User: How does this nanobody sit on its target, a Streptomyces GNAT family N-acetyltransferase?

Target: MEIRKGSAADIPAIVGLFDGAMEWLVSQGRTGQWGERPWSQRPRAVAMVEEYVAKGVPWIAETDGIPVGTLTLSEGPGSYVEPAGEPERYVHLLAARHGSGAGAALLAHAVQETRRAGIPLLRVDCYAGDDGKLVAFYEANGFVRTEAFIGPDGVWPGQVLARRV

Starting nanobody: QVQLQESGGGLVQPGGSLRLSCAASGFTFDDYSMSWVRQAPGEGREWVSVINWDGDRTYYVDSVKGRFTIARDNVKNTLYLLMDSLKSDDTAVYYCAKATKPSKSGSPLYWGQGTQVTVSS

Co-folded model of the target and the binder:
Amino acid sequence: MEIRKGSAADIPAIVGLFDGAMEWLVSQGRTGQWGERPWSQRPRAVAMVEEYVAKGVPWIAETDGIPVGTLTLSEGPGSYVEPAGEPERYVHLLAARHGSGAGAALLAHAVQETRRAGIPLLRVDCYAGDDGKLVAFYEANGFVRTEAFIGPDGVWPGQVLARRV
Amino acid sequence: QVQLQESGGGLVQPGGSLRLSCAASGFTFDDYSMSWVRQAPGEGREWVSVINWDGDRTYYVDSVKGRFTIARDNVKNTLYLLMDSLKSDDTAVYYCAKATKPSKSGSPLYWGQGTQVTVSS
């Protein structure tokens, strides 16, 4: 598995990874995180991906030249979370093919990029539903829960997590 | 100034019921999502339930589905949590929380003081 710096040219692959991850979640009866409708069919979801990729640095994990995961690393959270009040890096748009190990590998890469920048704080946020399965994933990767928030639909339970690097 | 004042906690036997209330003031109540979050001794805060500004959408954590009901009265500016079939695992401080931004986008939370719920025989 290789991790490379992406660009706007990778947006179709990024959206495709979200479509695939969402299809897997739906197969498990989990529709609260990202819904049921493929992001490739939702112009506002695509526009959101475009915005994050433009403001940050997308990273693509590949196996045999095939994208298996992505994240976009930026300098702060979206408008729904308060900035940390110190320099930080922030993970957005993390998606990985189920069972690939790309999620953990991409987070380790984000830690390395944050250290390389001389920045001591890496944060992320995620869906806190489904009995906290996604929160537990980040905790297993060295993140610690901080503040909670409510997502844009008005009821989406959100959790911010932080890691000192 | 935003104020959230929880009440209705107390000691109850397993299988019992409680109704928590949260009186809200200092903001336009029906512009904001509201939530209940709980914290058991020695543990982190856990989501319980969320209700959007007009009450037509809700979320419940799996452990309380079918037992707890979140409700809001936008005339009285009050948030409720109706708790039925209480279990010892429900013992916690229960916090009312307010979205800090109107329901158009995601939002950090503003917290109340909390009310203690204790479920023991």

Model: With each chain numbered sequentially, the nanobody's Ser33, Trp47, Val50 and Leu109 gather around Ile150 on a target strand, and its Ser107 makes a backbone-to-backbone hydrogen bond with that residue. In CDR2, Arg57 forms a salt bridge with target Asp153, and Tyr59 rests on target Pro157. All structures and binding changes here are computed predictions, not observations.

User: What does Ser105Ile do in the nanobody's CDR3? The serine only grazes target Pro152.

Model: It is predicted to diminish binding sharply, so the starting design remains the parent. No reliable bound structure emerges, and the serine's faint contact doesn't explain the loss.

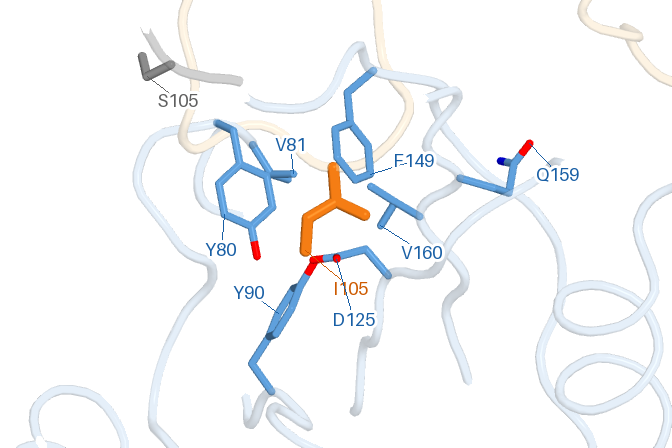
Ser105Ile is overlaid on the parent's pose near target Tyr80 and Phe149, with the old side chain gray, the new one orange and target residues blue. The close-ups each come from a single predicted structure, whose polar contacts are dashed; the text follows the consensus of the predictions, so the two can differ.

User: And Ser35Gln in CDR1, where the serine has no consistent target contact?

Model: Predicted binding falls steeply, and the nanobody's placement becomes uncertain. Glutamine may be too long for the available space.

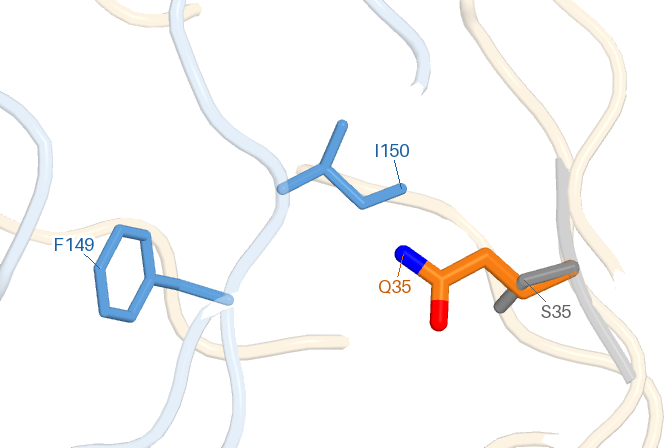
Ser35Gln is overlaid on the parent's pose with target Phe149 and Ile150.

User: What about Lys101Phe+Ser103Pro in CDR3? The lysine hydrogen-bonds to the backbone of target Ser79, and the serine brushes target Pro152.

Model: Together they are predicted to diminish binding greatly, leaving no trustworthy pose. Phenylalanine cannot donate a side-chain hydrogen bond and proline may distort the loop, but their effects can't be separated.

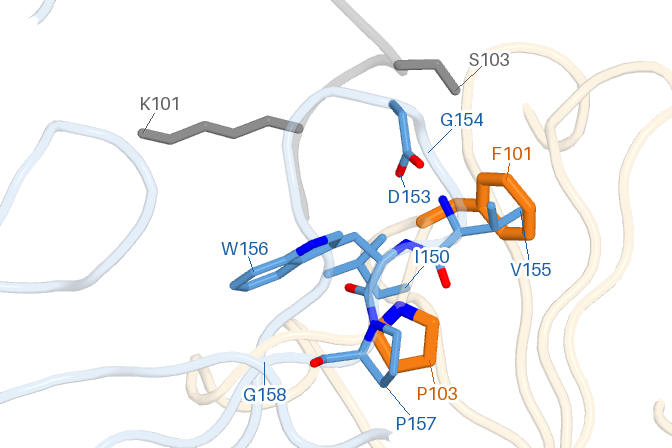
Lys101Phe+Ser103Pro is placed on the parent's pose with target Ile150 and Asp153 through Gly158.

User: Nanobody Gly106 lightly touches target Tyr80, Ile150, Gly151 and Pro152. How does Gly106Asn fare?

Model: Binding is expected to be much weaker, and the complex is poorly defined. This part of CDR3 may need glycine's small size or backbone freedom.

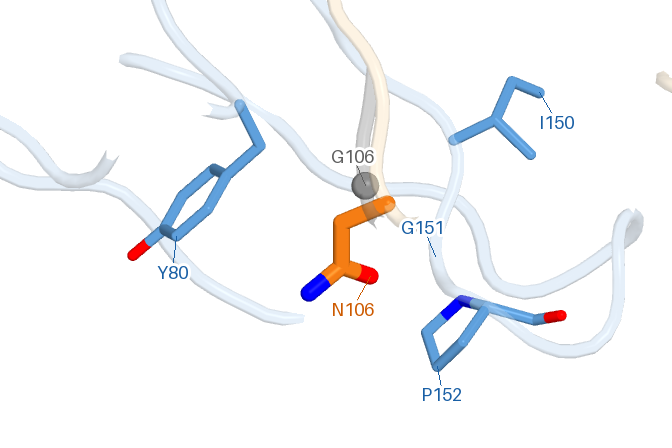
Gly106Asn is shown with target Tyr80, Ile150, Gly151 and Pro152.

User: What about Ser107Gly next door, where the backbone bonds to target Ile150?

Model: This mutation is predicted to boost binding, and the design becomes the parent. The same hydrogen bond remains, so the contacts don't explain the gain. Perhaps glycine lets CDR3 lie against the strand with less strain.

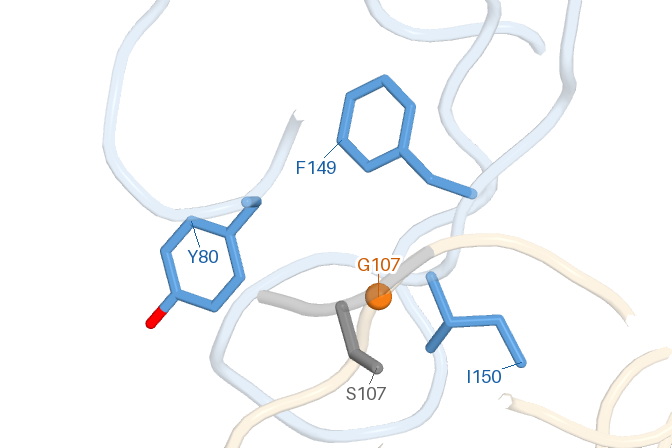
Ser107Gly is shown with target Tyr80, Phe149 and Ile150.

User: And Gly107Asn, replacing the glycine that now makes that bond?

Model: A large loss of binding is predicted, so Gly107 stays. There is no dependable pose to inspect, but asparagine may crowd the closely paired backbones.

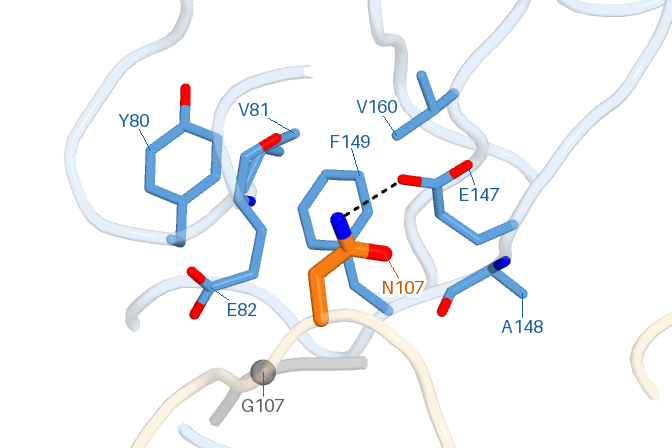
Gly107Asn appears with target residues including Tyr80, Glu82 and Phe149.

User: In CDR2, Val50 lies against target Ile150 and Val155. What does Val50Ile do?

Model: It is predicted to boost binding greatly, and Ile50 joins Gly107 in the parent. Isoleucine keeps both contacts and also reaches target Pro157. Its extra carbon probably fills this hydrophobic patch more completely.

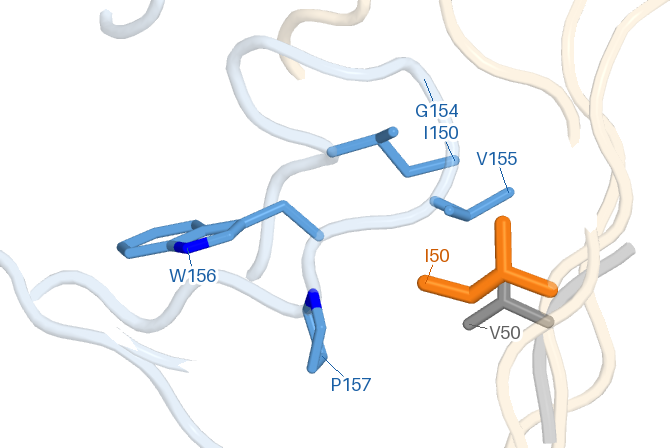
Val50Ile appears with target residues including Ile150, Val155 and Pro157.

User: On this parent, what about Gly107Val, again at the backbone bond to target Ile150?

Model: Modelled binding is heavily diminished. Valine loses that bond and only skims target Tyr80 and Glu82. Nanobody Arg57 also stops packing against target Asp153, and nanobody Lys101 loses its bond to target Ser79. The branched side chain may push the loop away and shift the wider interface.

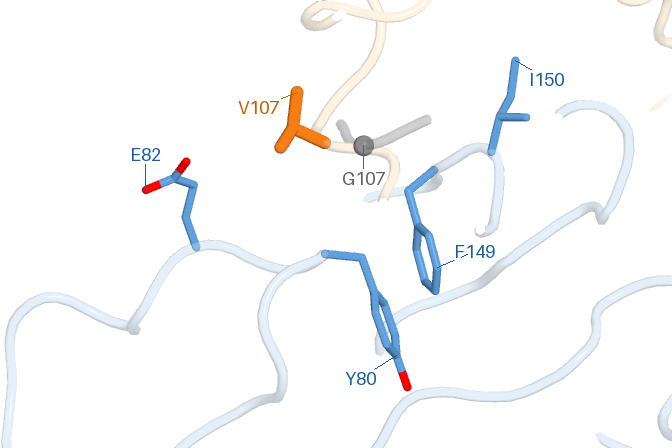
Gly107Val is shown with target Tyr80, Glu82, Phe149 and Ile150.

User: Ser33 in CDR1 contacts target Ile150 and hydrogen-bonds to the backbone of target Gly154. How about Ser33Thr?

Model: It is predicted to diminish binding, so serine stays. Threonine keeps both interactions, but nanobody Tyr59 loses the contact it has with target Val155 in the parent. The added methyl may nudge the neighboring surfaces apart.

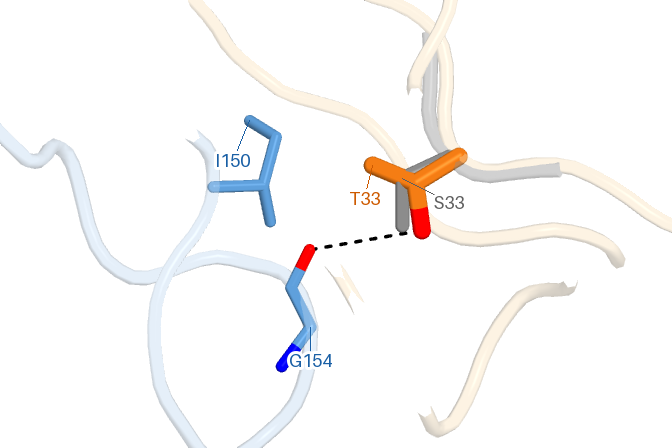
Ser33Thr is drawn with target Ile150 and Gly154.

User: And Asn52Tyr in CDR2? The asparagine just reaches target Gly154 and Val155.

Model: The prediction is much weaker binding, with no settled arrangement of the two proteins. An aromatic ring may not fit beside this target loop.

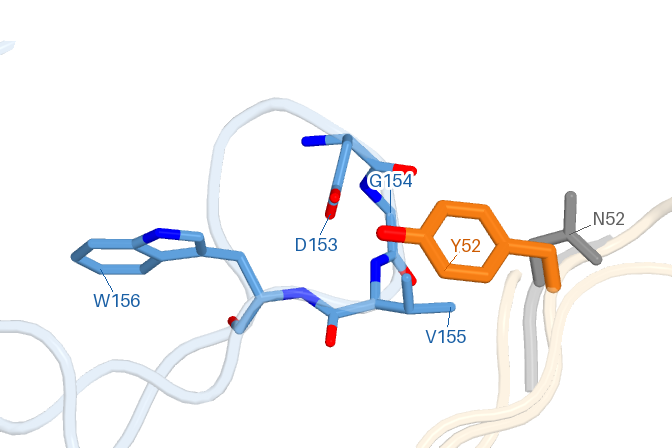
Asn52Tyr is overlaid on the parent's pose with target Asp153 through Trp156.

User: Nanobody Ile50 sits against target Ile150, Val155 and Pro157. What happens with Ile50Tyr?

Model: Tyrosine is predicted to diminish binding severely, and its contacts can't be assigned with confidence. A patch that accepts valine and prefers isoleucine probably lacks room for the ring.

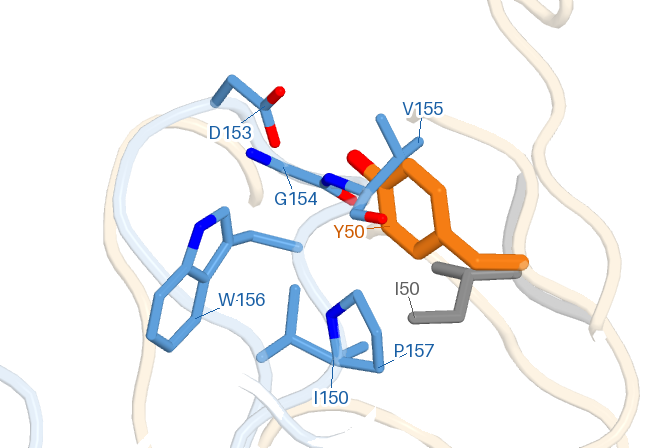
Ile50Tyr is placed on the parent's pose near target Ile150, Val155 and Pro157.

User: What about Ile50Lys+Ile51Tyr? Ile50 covers that same patch, while its CDR2 neighbor Ile51 hardly meets target Val155.

Model: Expected binding drops far below the parent's, with no convincing pose. Burying lysine's charge among nonpolar residues is a plausible cost, though the tyrosine could also disturb CDR2.

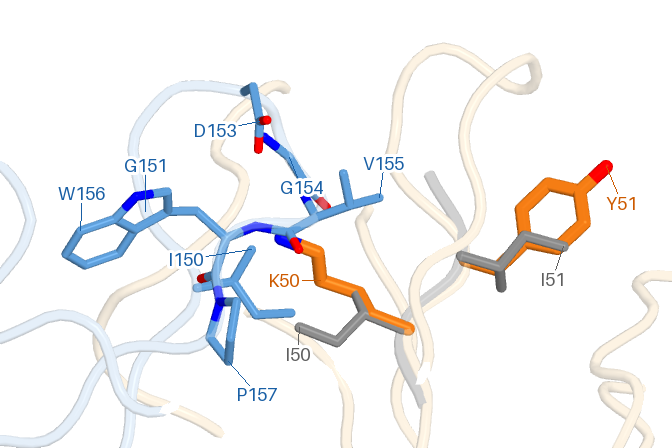
Ile50Lys+Ile51Tyr is overlaid on the parent's pose near target Ile150, Val155 and Pro157.

User: In the current parent, nanobody Ser35 grazes target Ile150. How does Ser35Met fare?

Model: It is predicted to diminish binding strongly, and the docking is uncertain. Polar glutamine and nonpolar methionine both fare badly here, which suggests that size is the problem.

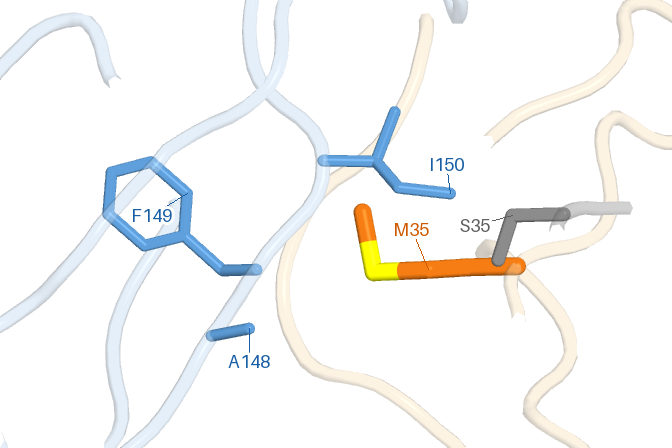
Ser35Met is shown with target Ala148, Phe149 and Ile150.

User: And Thr58Leu+Pro108Phe? Thr58 in CDR2 brushes target Val155, and Pro108 in CDR3 has faint contacts with target Tyr80, Glu82, Ala148 and Phe149.

Model: Predicted binding is essentially unchanged, and neither mutation is kept. Leucine still only brushes Val155, while phenylalanine lies against target Val81, Glu82, Glu147, Phe149 and Val160. Losing proline's rigidity might offset the added packing, or the two mutations might cancel.

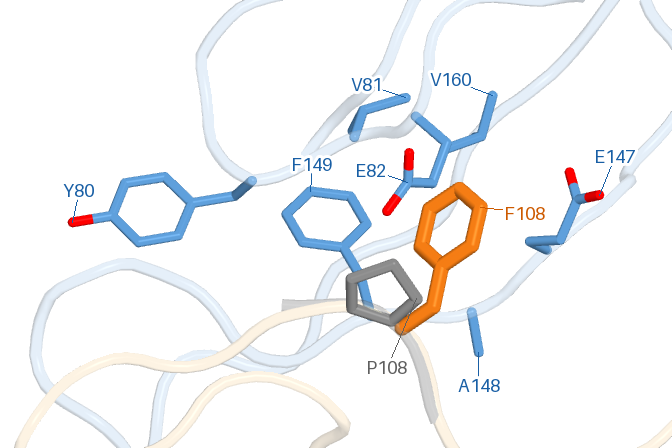
Pro108Phe appears with target residues including Val81, Glu82, Glu147, Phe149 and Val160.

User: What about Asp30Ser+Lys101Arg? Asp30 in CDR1 has no lasting target contact. In this parent, Lys101 bonds to the backbone of target Ser79 and forms a salt bridge with target Glu82.

Model: The pair is predicted to boost binding, and both are carried forward. Ser30 makes no regular contact either, and Arg101 keeps the Ser79 bond without the salt bridge. These contacts don't account for the gain, and neither mutation can be credited alone.

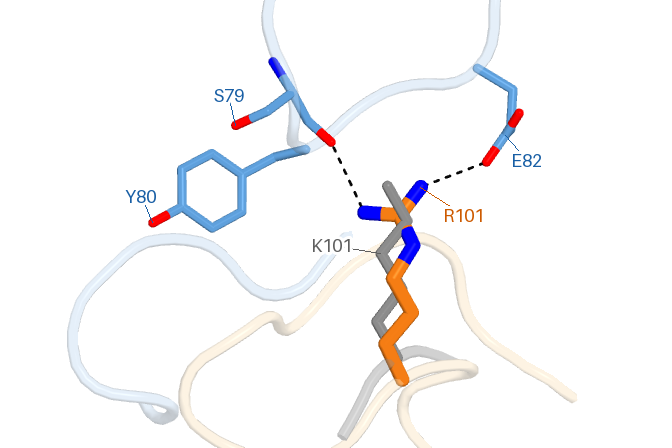
Lys101Arg is drawn with target Ser79, Tyr80 and Glu82.

User: And Asn52Thr+Gly107Tyr? The asparagine skims target Gly154 and Val155, and the glycine holds the backbone bond to target Ile150.

Model: Computed binding is greatly diminished, so the parent stands. The bound structure is unreliable. Crowding by tyrosine would fit the results for asparagine and valine at 107, but Thr52 may contribute.

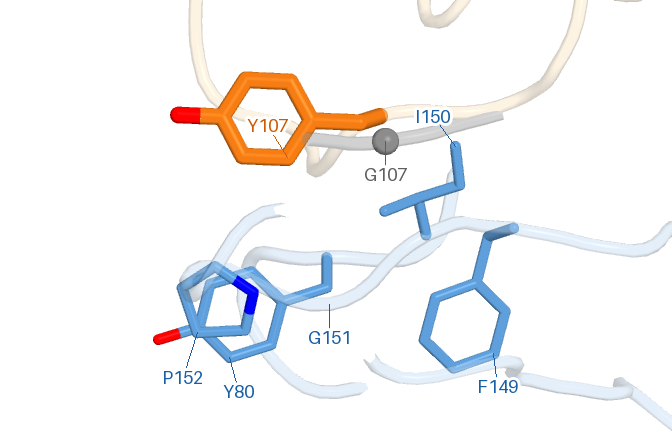
Gly107Tyr is shown with target Tyr80 and Phe149 through Pro152.

User: Which design comes out best overall?

Model: The one carrying Asp30Ser+Val50Ile+Lys101Arg+Ser107Gly. It is predicted to bind far better than the start, and its interface is modelled with confidence.

Its sequence: QVQLQESGGGLVQPGGSLRLSCAASGFTFSDYSMSWVRQAPGEGREWVSIINWDGDRTYYVDSVKGRFTIARDNVKNTLYLLMDSLKSDDTAVYYCAKATRPSKSGGPLYWGQGTQVTVSS

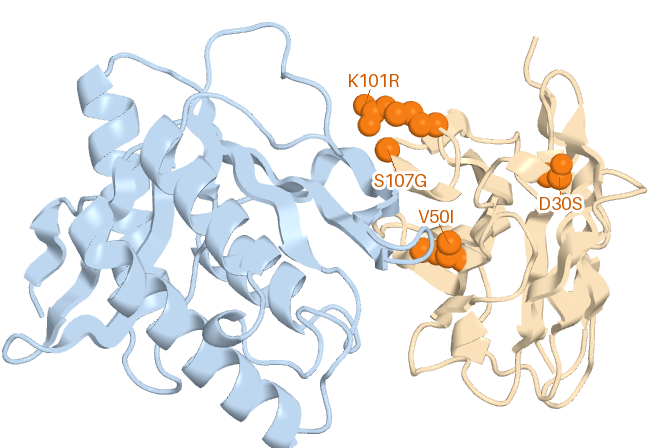
The whole final complex shows the target in pale blue and the nanobody in pale orange, with side chains that differ from the start as orange spheres.

User: So what does this target want from a binder?

Model: The predictions favor a close hydrophobic fit around target Ala148, Phe149, Ile150, Val155 and Pro157, supplied by the nanobody's Trp47, Ile50, Tyr59 and Leu109. Position 50 does best with a medium aliphatic side chain, isoleucine ahead of valine. Position 107 does best with glycine, its backbone bonded to target Ile150.

Polar contacts surround that core. Nanobody Ser33, preferred over threonine, bonds to the backbone of target Gly154. Nanobody Arg57 pairs with target Asp153, and nanobody Arg45 makes a backbone hydrogen bond with target Arg145. At nanobody position 101, a long hydrogen-bond donor reaches target Ser79, with arginine assessed only alongside Ser30.

The predictions disfavor larger side chains at nanobody positions 35, 105, 106 and 107, tyrosine at 50 or 52, and probably a charge at 50. A residue that makes little contact with this target does not necessarily have room to grow.